Student: Which surface of the target does this antibody Fv cover? The target is an RNA binding S1 domain protein from Actinomycetes, or possibly one domain of it.

Target sequence: MPHQDGAHSAWDLFVAGHEVGDVLIAPVTKAVPVGVFVRLSKTIEGLVHQDSLSGAPDVGDLLRVRIDEIDRTRRRVRLSAS

Starting Fv: VH: DVQLQESGPSLVKPSQTLSLTCSVTGDSVSSDIWSWIRKFPGNRLEYMGYVSNSGDTGYNPSLKSRISITRDTSKNQYYLDLNSVTTEDTATYYCANMSPRYWGQGTLVTVSA VL: DIVLTQSPATLSVTPGNSVSLSCRASQSIDTLLHWYQQKSHESPRLLIKAATTRLSGIPSRFSGSGSGTDFTLSINSVETEDFGMYFCQQLSDGTFTFGGGTKLEIK

In silico complex, binder last:
Amino acid sequence: MPHQDGAHSAWDLFVAGHEVGDVLIAPVTKAVPVGVFVRLSKTIEGLVHQDSLSGAPDVGDLLRVRIDEIDRTRRRVRLSAS
Amino acid sequence: DVQLQESGPSLVKPSQTLSLTCSVTGDSVSSDIWSWIRKFPGNRLEYMGYVSNSGDTGYNPSLKSRISITRDTSKNQYYLDLNSVTTEDTATYYCANMSPRYWGQGTLVTVSA
Amino acid sequence: DIVLTQSPATLSVTPGNSVSLSCRASQSIDTLLHWYQQKSHESPRLLIKAATTRLSGIPSRFSGSGSGTDFTLSINSVETEDFGMYFCQQLSDGTFTFGGGTKLEIK
Repeated sequence: MPHQDGAHSAWDLFVAGHEVGDVLIAPVTKAVPVGVFVRLSKTIEGLVHQDSLSGAPDVGDLLRVRIDEIDRTRRRVRLSAS
Repeated sequence: DVQLQESGPSLVKPSQTLSLTCSVTGDSVSSDIWSWIRKFPGNRLEYMGYVSNSGDTGYNPSLKSRISITRDTSKNQYYLDLNSVTTEDTATYYCANMSPRYWGQGTLVTVSA
Repeated sequence: DIVLTQSPATLSVTPGNSVSLSCRASQSIDTLLHWYQQKSHESPRLLIKAATTRLSGIPSRFSGSGSGTDFTLSINSVETEDFGMYFCQQLSDGTFTFGGGTKLEIK
């Protein structure tokens, strides 16, 4: 059998286990002018827009976030802090 | 501003449930993520789990469903229940927030017959 | 599970000298590592977040470095108040595990 790829990518596993409205605890990985990126799984990050932030979190801070959108075409997750 | 205080028994018998309370002042228990952490004899720290402001929990797999972390927003408290304890659960138990500026003083719980 | 290995287990130092404490992760955790100090009969205190960021109020003699799997806490010119336990903690995978600790003691 000439196949060595897994049946599921990290993205596929994330999407199978999550939906819009889910709440996660995630560490900040990068601050950018429009908000912060957080780690959702080993290779998946999402953006928390600054409009939902009550402070200025730094890299390494843990945030409680809610999934607002899962863009399956672009493989992006948009979040709000909650 | 924010203060955390653990309370509960200092001695628990094997096979019983260890139950602790963390009383939070200076912040609402519904506005942060709150944790239980323990330190064993020999100075090893173990992260036990958390409860979020919406009541979501996450637990250390090593505790294998023996653990429950709950909260009572009307009393501004959150709780640890650890079932079926053994002498290996003897430790100092800390409550703490997830932005870990605030820790309780710690309470020693001894599990002994 | 991500395992953090701290070395050495005990480090003896004369005040005024400098030391480095090691934390090694079993897989990459990027920079998602915190350093804590715990003195006898005290609760842990966060010194460094995200591998390199010193918290407000922490003396400048403490610094953190590293990324991926190898991390170092450096203390320049150790003072007597610095003796105690030092722990690393990873935040990469939701288990938030701690290293086994390094005891810093007077030589």

Tutor: It covers a surface made mostly of strands, with nonpolar I25, P27 and L62, basic R39 and R64, and a stretch running from acidic D58 through V59 and G60 to D61. All structures and binding outcomes here are computational estimates, not measurements. Binder residues carry HC or LC for heavy or light chain, and residues without a prefix are the target's. Numbering runs sequentially along each chain, without an antibody scheme. Each round is built on and compared with the incumbent, the best design so far.

Student: The first round combines HC N53R, LC L32N and LC L91W. HC N53 hydrogen-bonds to R64, LC L32 rests on P27, and LC L91 on L62. What happens?

Tutor: The variant ranks lower than the start. Its placement on the target is too uncertain to show new contacts. An arginine beside R64 could be repelled, but any of the three mutations may be responsible.

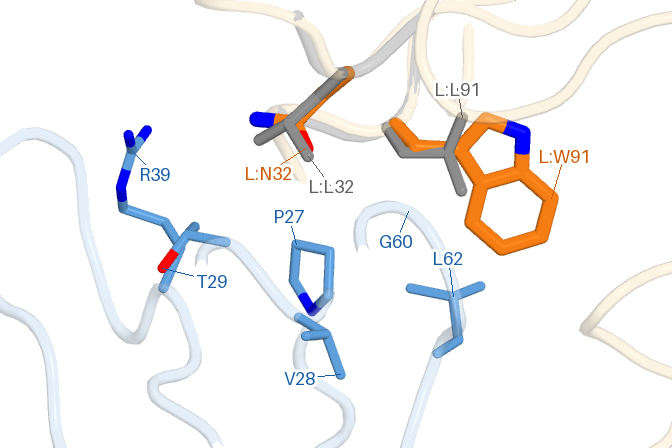
LC L91W and LC L32N are overlaid on the incumbent's pose near P27, R39 and L62, with old side chains gray, new ones orange and target residues blue. In every panel, a dashed line is a polar contact in that particular model; the text counts only contacts that most of the models share.

Student: What about HC Y50Q with LC F96R? The tyrosine lies against I25 and the phenylalanine against L62.

Tutor: That pair underperforms in silico and yields no reliable binding geometry. Polar or charged side chains probably cover these nonpolar residues less well than aromatic rings do.

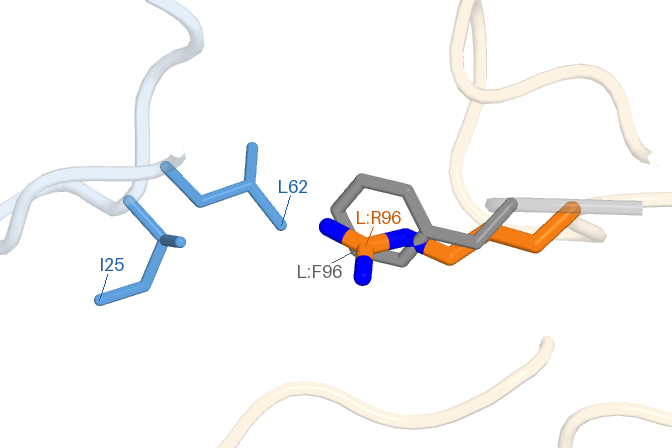
LC F96R is superimposed on the incumbent's pose beside I25 and L62.

Student: LC G94 makes no consistent contact with the target. How does LC G94E fare?

Tutor: It ranks worse, and its position on the target is unresolved. Contacts don't explain this, though the loop may need glycine's backbone freedom.

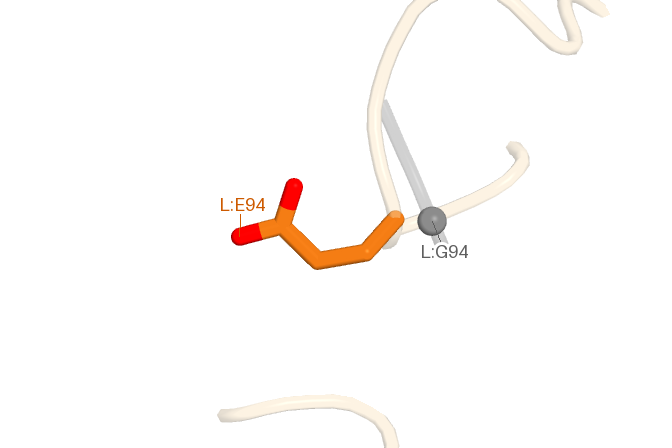
LC G94E is shown with no target residue near enough to draw.

Student: Next come HC Y50N and HC N53V, changing the ring on I25 and the amide bonded to R64.

Tutor: The calculation disfavors them and gives no dependable complex. Valine's side chain cannot hydrogen-bond, and asparagine offers I25 little nonpolar surface, so either could matter.

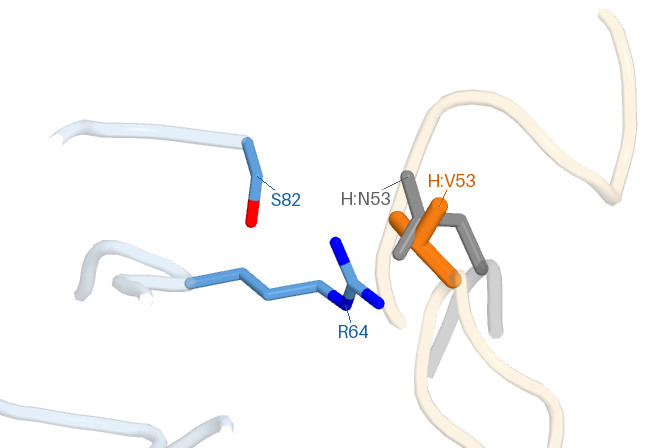
HC N53V is laid onto the incumbent's pose near R64 and S82.

Student: And HC Y50I with HC S52F? The tyrosine covers I25, while the serine only grazes R64.

Tutor: This combination is predicted to be deleterious, with no trustworthy view of its contacts. Being hydrophobic is apparently not enough for this pair; shape and size may count too.

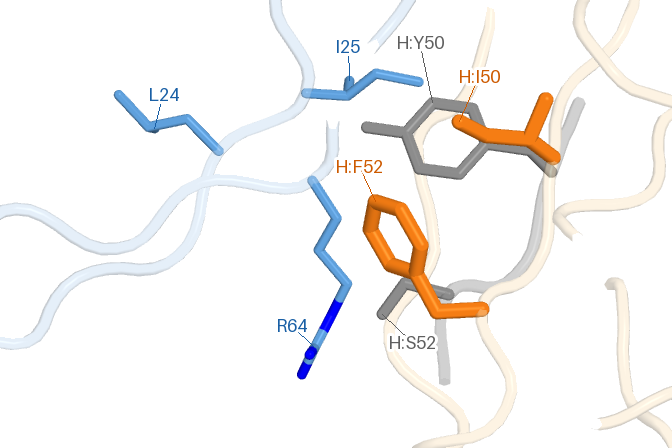
HC S52F and HC Y50I appear with L24, I25 and R64.

Student: Another round pairs HC Y50T, at the I25 contact, with HC D56N, where the aspartate brushes V23 and R64.

Tutor: It ranks lower and cannot be placed reliably, so the start remains the incumbent. Losing either the ring or a negative charge near R64 might hurt. Every replacement of HC Y50 so far comes with another mutation, so the tyrosine's importance is only suggested.

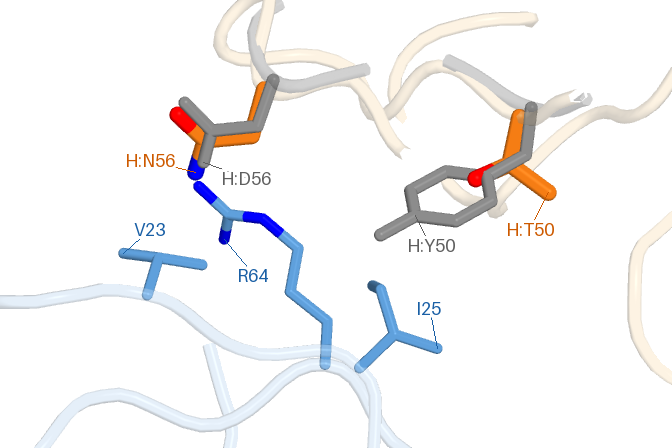
HC D56N and HC Y50T are drawn beside V23, I25 and R64.

Student: In the third heavy-chain binding loop, neither HC S99 nor HC P100 steadily touches the target. What do HC S99N and HC P100R do?

Tutor: Together they outperform the start in silico and give a new incumbent. HC N99 lies against D61 and L62 and hydrogen-bonds to the L62 backbone, while HC R100 finds no steady partner. Elsewhere, HC I33 gains contact with L62, HC S54 with R64, and LC L32 with T29. The amide plausibly reaches a strand that serine cannot, although removing proline may also reshape the loop.

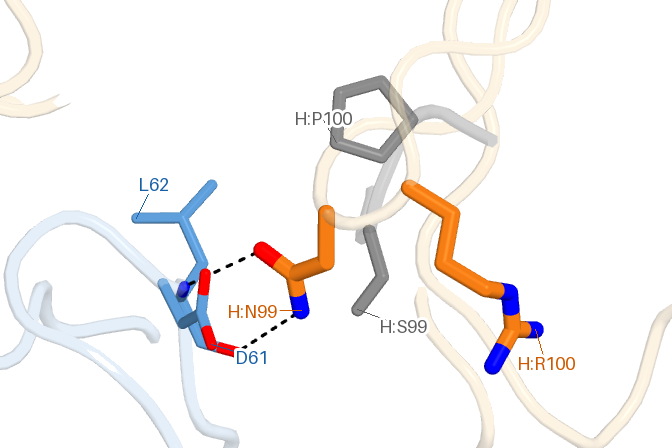
HC S99N and HC P100R are shown with D61 and L62.

Student: On that background, HC S52 lightly touches I25 and R64. How does HC S52Q compare?

Tutor: It ranks worse. Glutamine does press against both residues, but HC N53 loses a hydrogen bond to the S82 backbone and HC S54 comes away from R64. The longer side chain may displace its neighbors, which would also fit the earlier phenylalanine here.

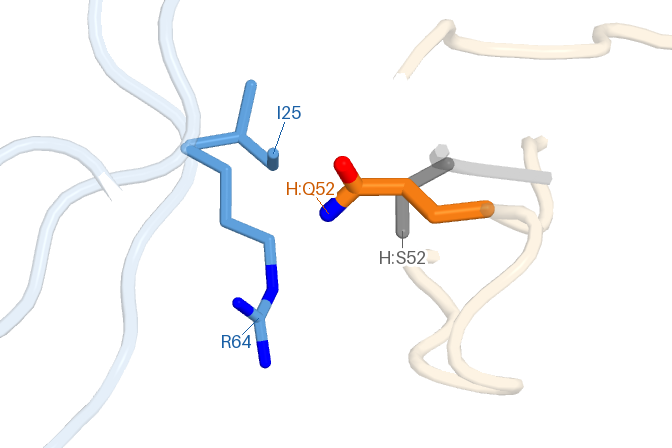
HC S52Q appears alongside I25 and R64.

Student: Consider HC I33F and HC N99F. The isoleucine contacts I25 and L62; the asparagine contacts D61 and L62, including that backbone bond.

Tutor: The pair is strongly disfavored by the calculation, and no convincing arrangement emerges. Phenylalanine cannot replace the amide's hydrogen bonding, and two rings may overcrowd L62.

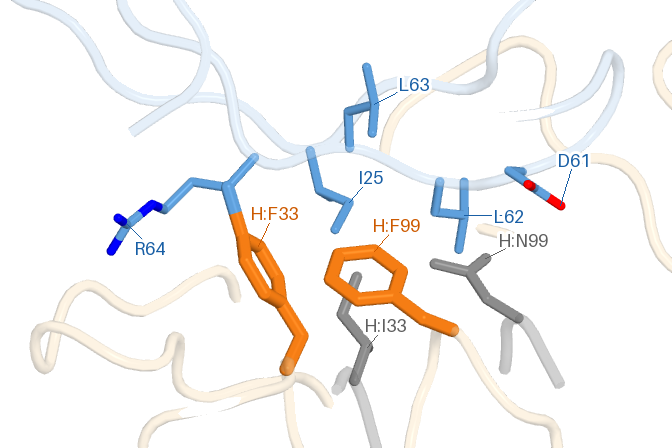
HC I33F and HC N99F are displayed near I25, D61 and L62.

Student: LC L32 now sits against P27, T29 and R39. What does LC L32F do alone?

Tutor: It ranks far lower. The new contacts are uncertain, but a broad, rigid ring may not fit where leucine does.

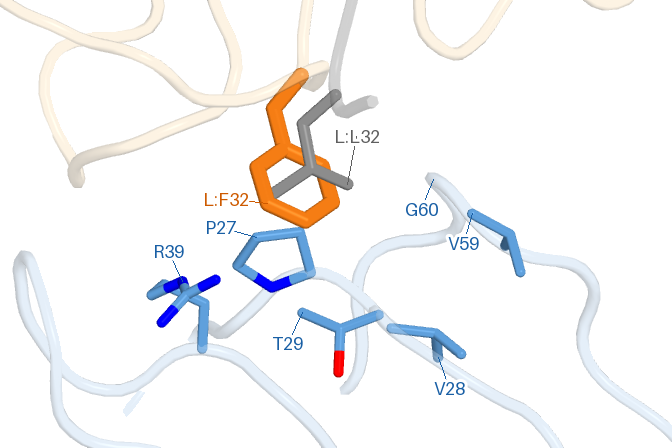
LC L32F is shown among P27, T29, R39 and G60.

Student: And LC L32D, replacing that same leucine on P27, T29 and R39?

Tutor: It underperforms badly in silico, again without a settled geometry. Despite the nearby arginine, partly burying a carboxylate against P27 is probably costly. Both single mutations point to a need for leucine's shape and nonpolar character.

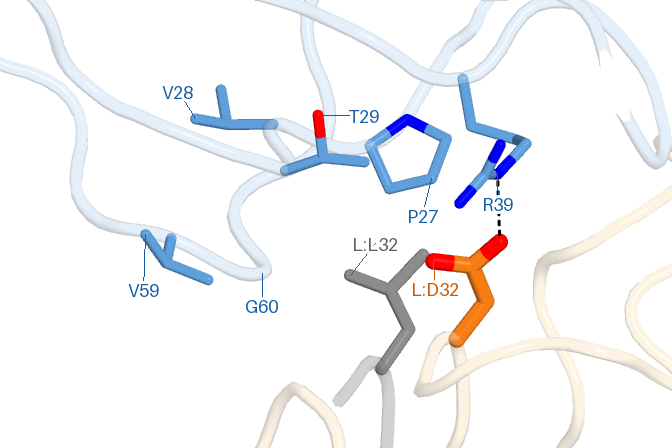
LC L32D is drawn with P27, T29, R39 and G60.

Student: HC S54 leans on R64. What comes of HC S54A?

Tutor: It ranks higher and joins the incumbent. Alanine keeps the R64 contact, while LC L32 loses its contact with R39. The hydroxyl seems dispensable, but the contacts don't explain the gain.

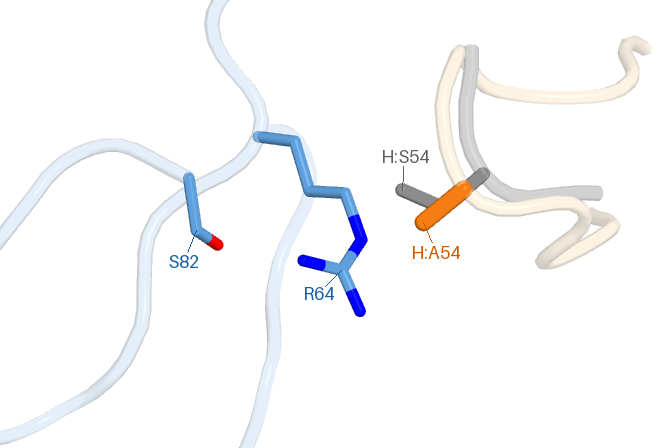
HC S54A appears beside R64 and S82.

Student: Now take LC L91I with LC S92E. The leucine touches L62, and the serine hydrogen-bonds to R39.

Tutor: The pair is predicted to be beneficial, and both are carried forward. LC I91 meets P27 and G60, and LC E92 lies along R39, forming a salt bridge. LC L32 regains R39, LC D30 is no longer close to the like-charged E45, and HC N99 loses D61. Better charge pairing is a plausible reason, though neither mutation is tested alone.

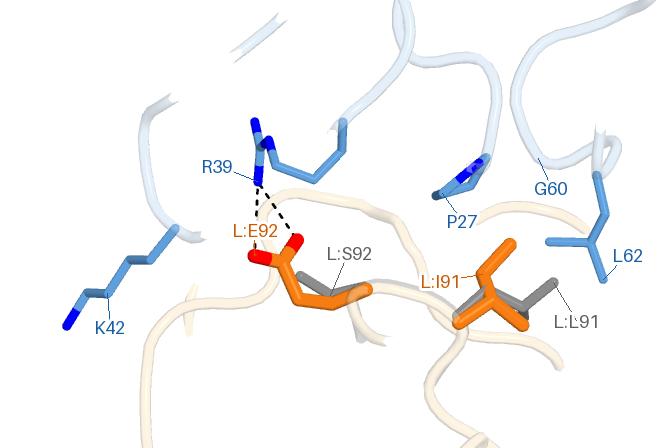
LC L91I and LC S92E are shown with P27, R39, G60 and L62.

Student: What about HC D56E, LC D30Y and LC L32N? The aspartates now form salt bridges with R64 and R39 respectively, and the leucine contacts P27, T29 and R39.

Tutor: That variant ranks far worse. HC E56 keeps its bridge, but LC Y30 trades one for contact with R39 and a hydrogen bond to the K42 backbone. LC N32 only skims P27 and R39, and the packing of HC N99 shifts from L62 to D61. Losing the leucine is a likely contributor given the earlier rounds, perhaps compounded by the lost charge pair.

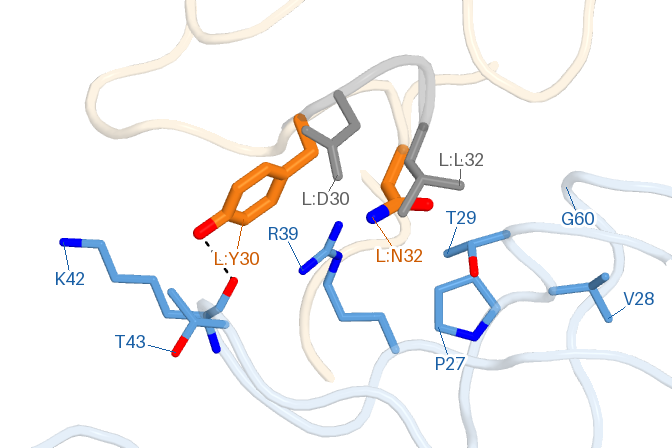
LC L32N and LC D30Y are displayed near P27, T29, R39 and K42.

Student: HC V29I, HC R101G and LC I29V all change residues with no consistent target contact. What is the result?

Tutor: They are favored by the calculation, and all three enter the incumbent. The new residues make no steady contact either, but HC I33 gains L63, HC N99 regains D61, and LC K49 loses its salt bridge to D58. An indirect adjustment of the loops is possible, with no single mutation identifiable as the cause.

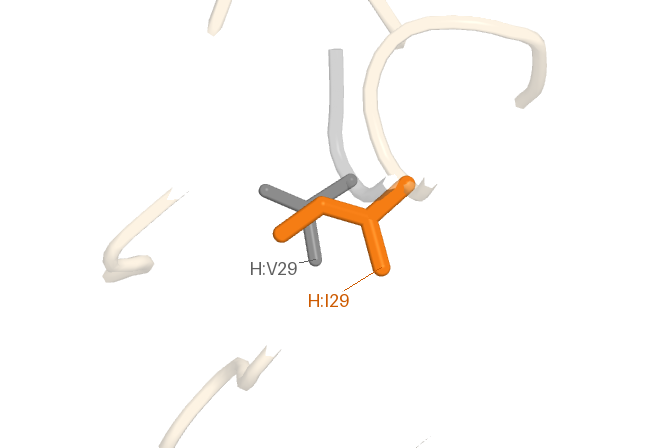
HC V29I is shown without target residues, none being close enough to draw.

Student: How about HC A54W, LC D30W and LC F96I? The alanine touches R64, the aspartate pairs with R39, and the phenylalanine rests on L62.

Tutor: This set ranks much lower and is dropped. HC W54 contacts R64 and S82, LC W30 meets R39 without a salt bridge, and LC I96 scarcely reaches L62. HC S52 gains R64, but HC I33 loses I25 and HC N53 loses its S82 bond. The added bulk apparently cannot make up for the lost packing and polar interactions.

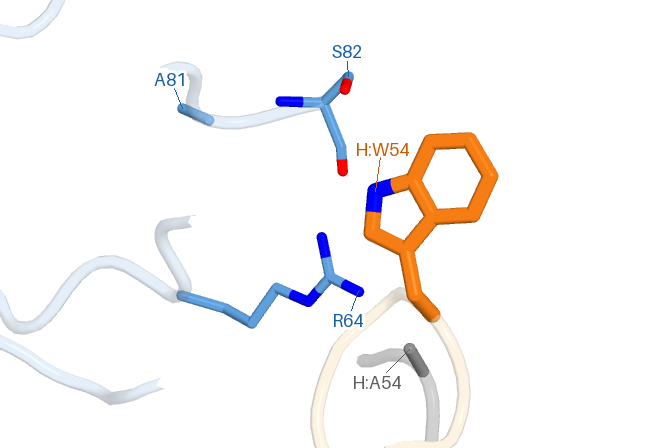
HC A54W appears with R64, A81 and S82.

Student: Which design ranks best overall?

Tutor: The one carrying HC V29I, HC S54A, HC S99N, HC P100R, HC R101G, LC I29V, LC L91I and LC S92E. It ranks far better than the start, and its interface is predicted with confidence.

Its sequence is: VH: DVQLQESGPSLVKPSQTLSLTCSVTGDSISSDIWSWIRKFPGNRLEYMGYVSNAGDTGYNPSLKSRISITRDTSKNQYYLDLNSVTTEDTATYYCANMNRGYWGQGTLVTVSA VL: DIVLTQSPATLSVTPGNSVSLSCRASQSVDTLLHWYQQKSHESPRLLIKAATTRLSGIPSRFSGSGSGTDFTLSINSVETEDFGMYFCQQIEDGTFTFGGGTKLEIK

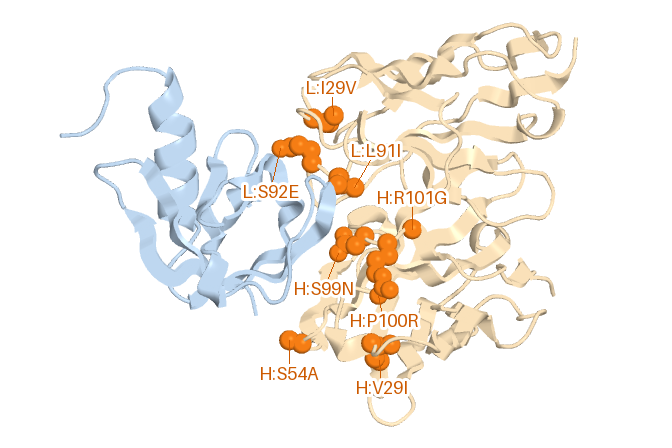
The whole final complex shows the target in pale blue and the binder in pale orange, with side chains that differ from the start as orange spheres.

Student: So what does this target want from a binder?

Tutor: The predictions favor well-fitted hydrophobic cover for its nonpolar residues: HC I33 and HC Y50 on I25, HC I33 and LC F96 on L62, and LC L32 on P27 and T29. That leucine has the clearest support from single mutations. LC A50 and LC I91 extend the cover to V59 and G60.

They also favor acids facing the arginines, with LC D30 and LC E92 at R39 and HC D56 at R64, while LC K49 pairs with D61. Short amides at HC N99 and HC N53 hydrogen-bond to the backbone of L62 and S82 respectively, and small side chains, HC S52 and HC A54, suit the space by R64.

The calculation disfavors aromatic or polar replacements for LC L32, larger residues at HC S52, and glutamate at LC G94. With less certainty, because those mutations come in combinations, it also argues against removing the rings over I25 and L62 or trading a salt bridge or backbone hydrogen bond for bulk.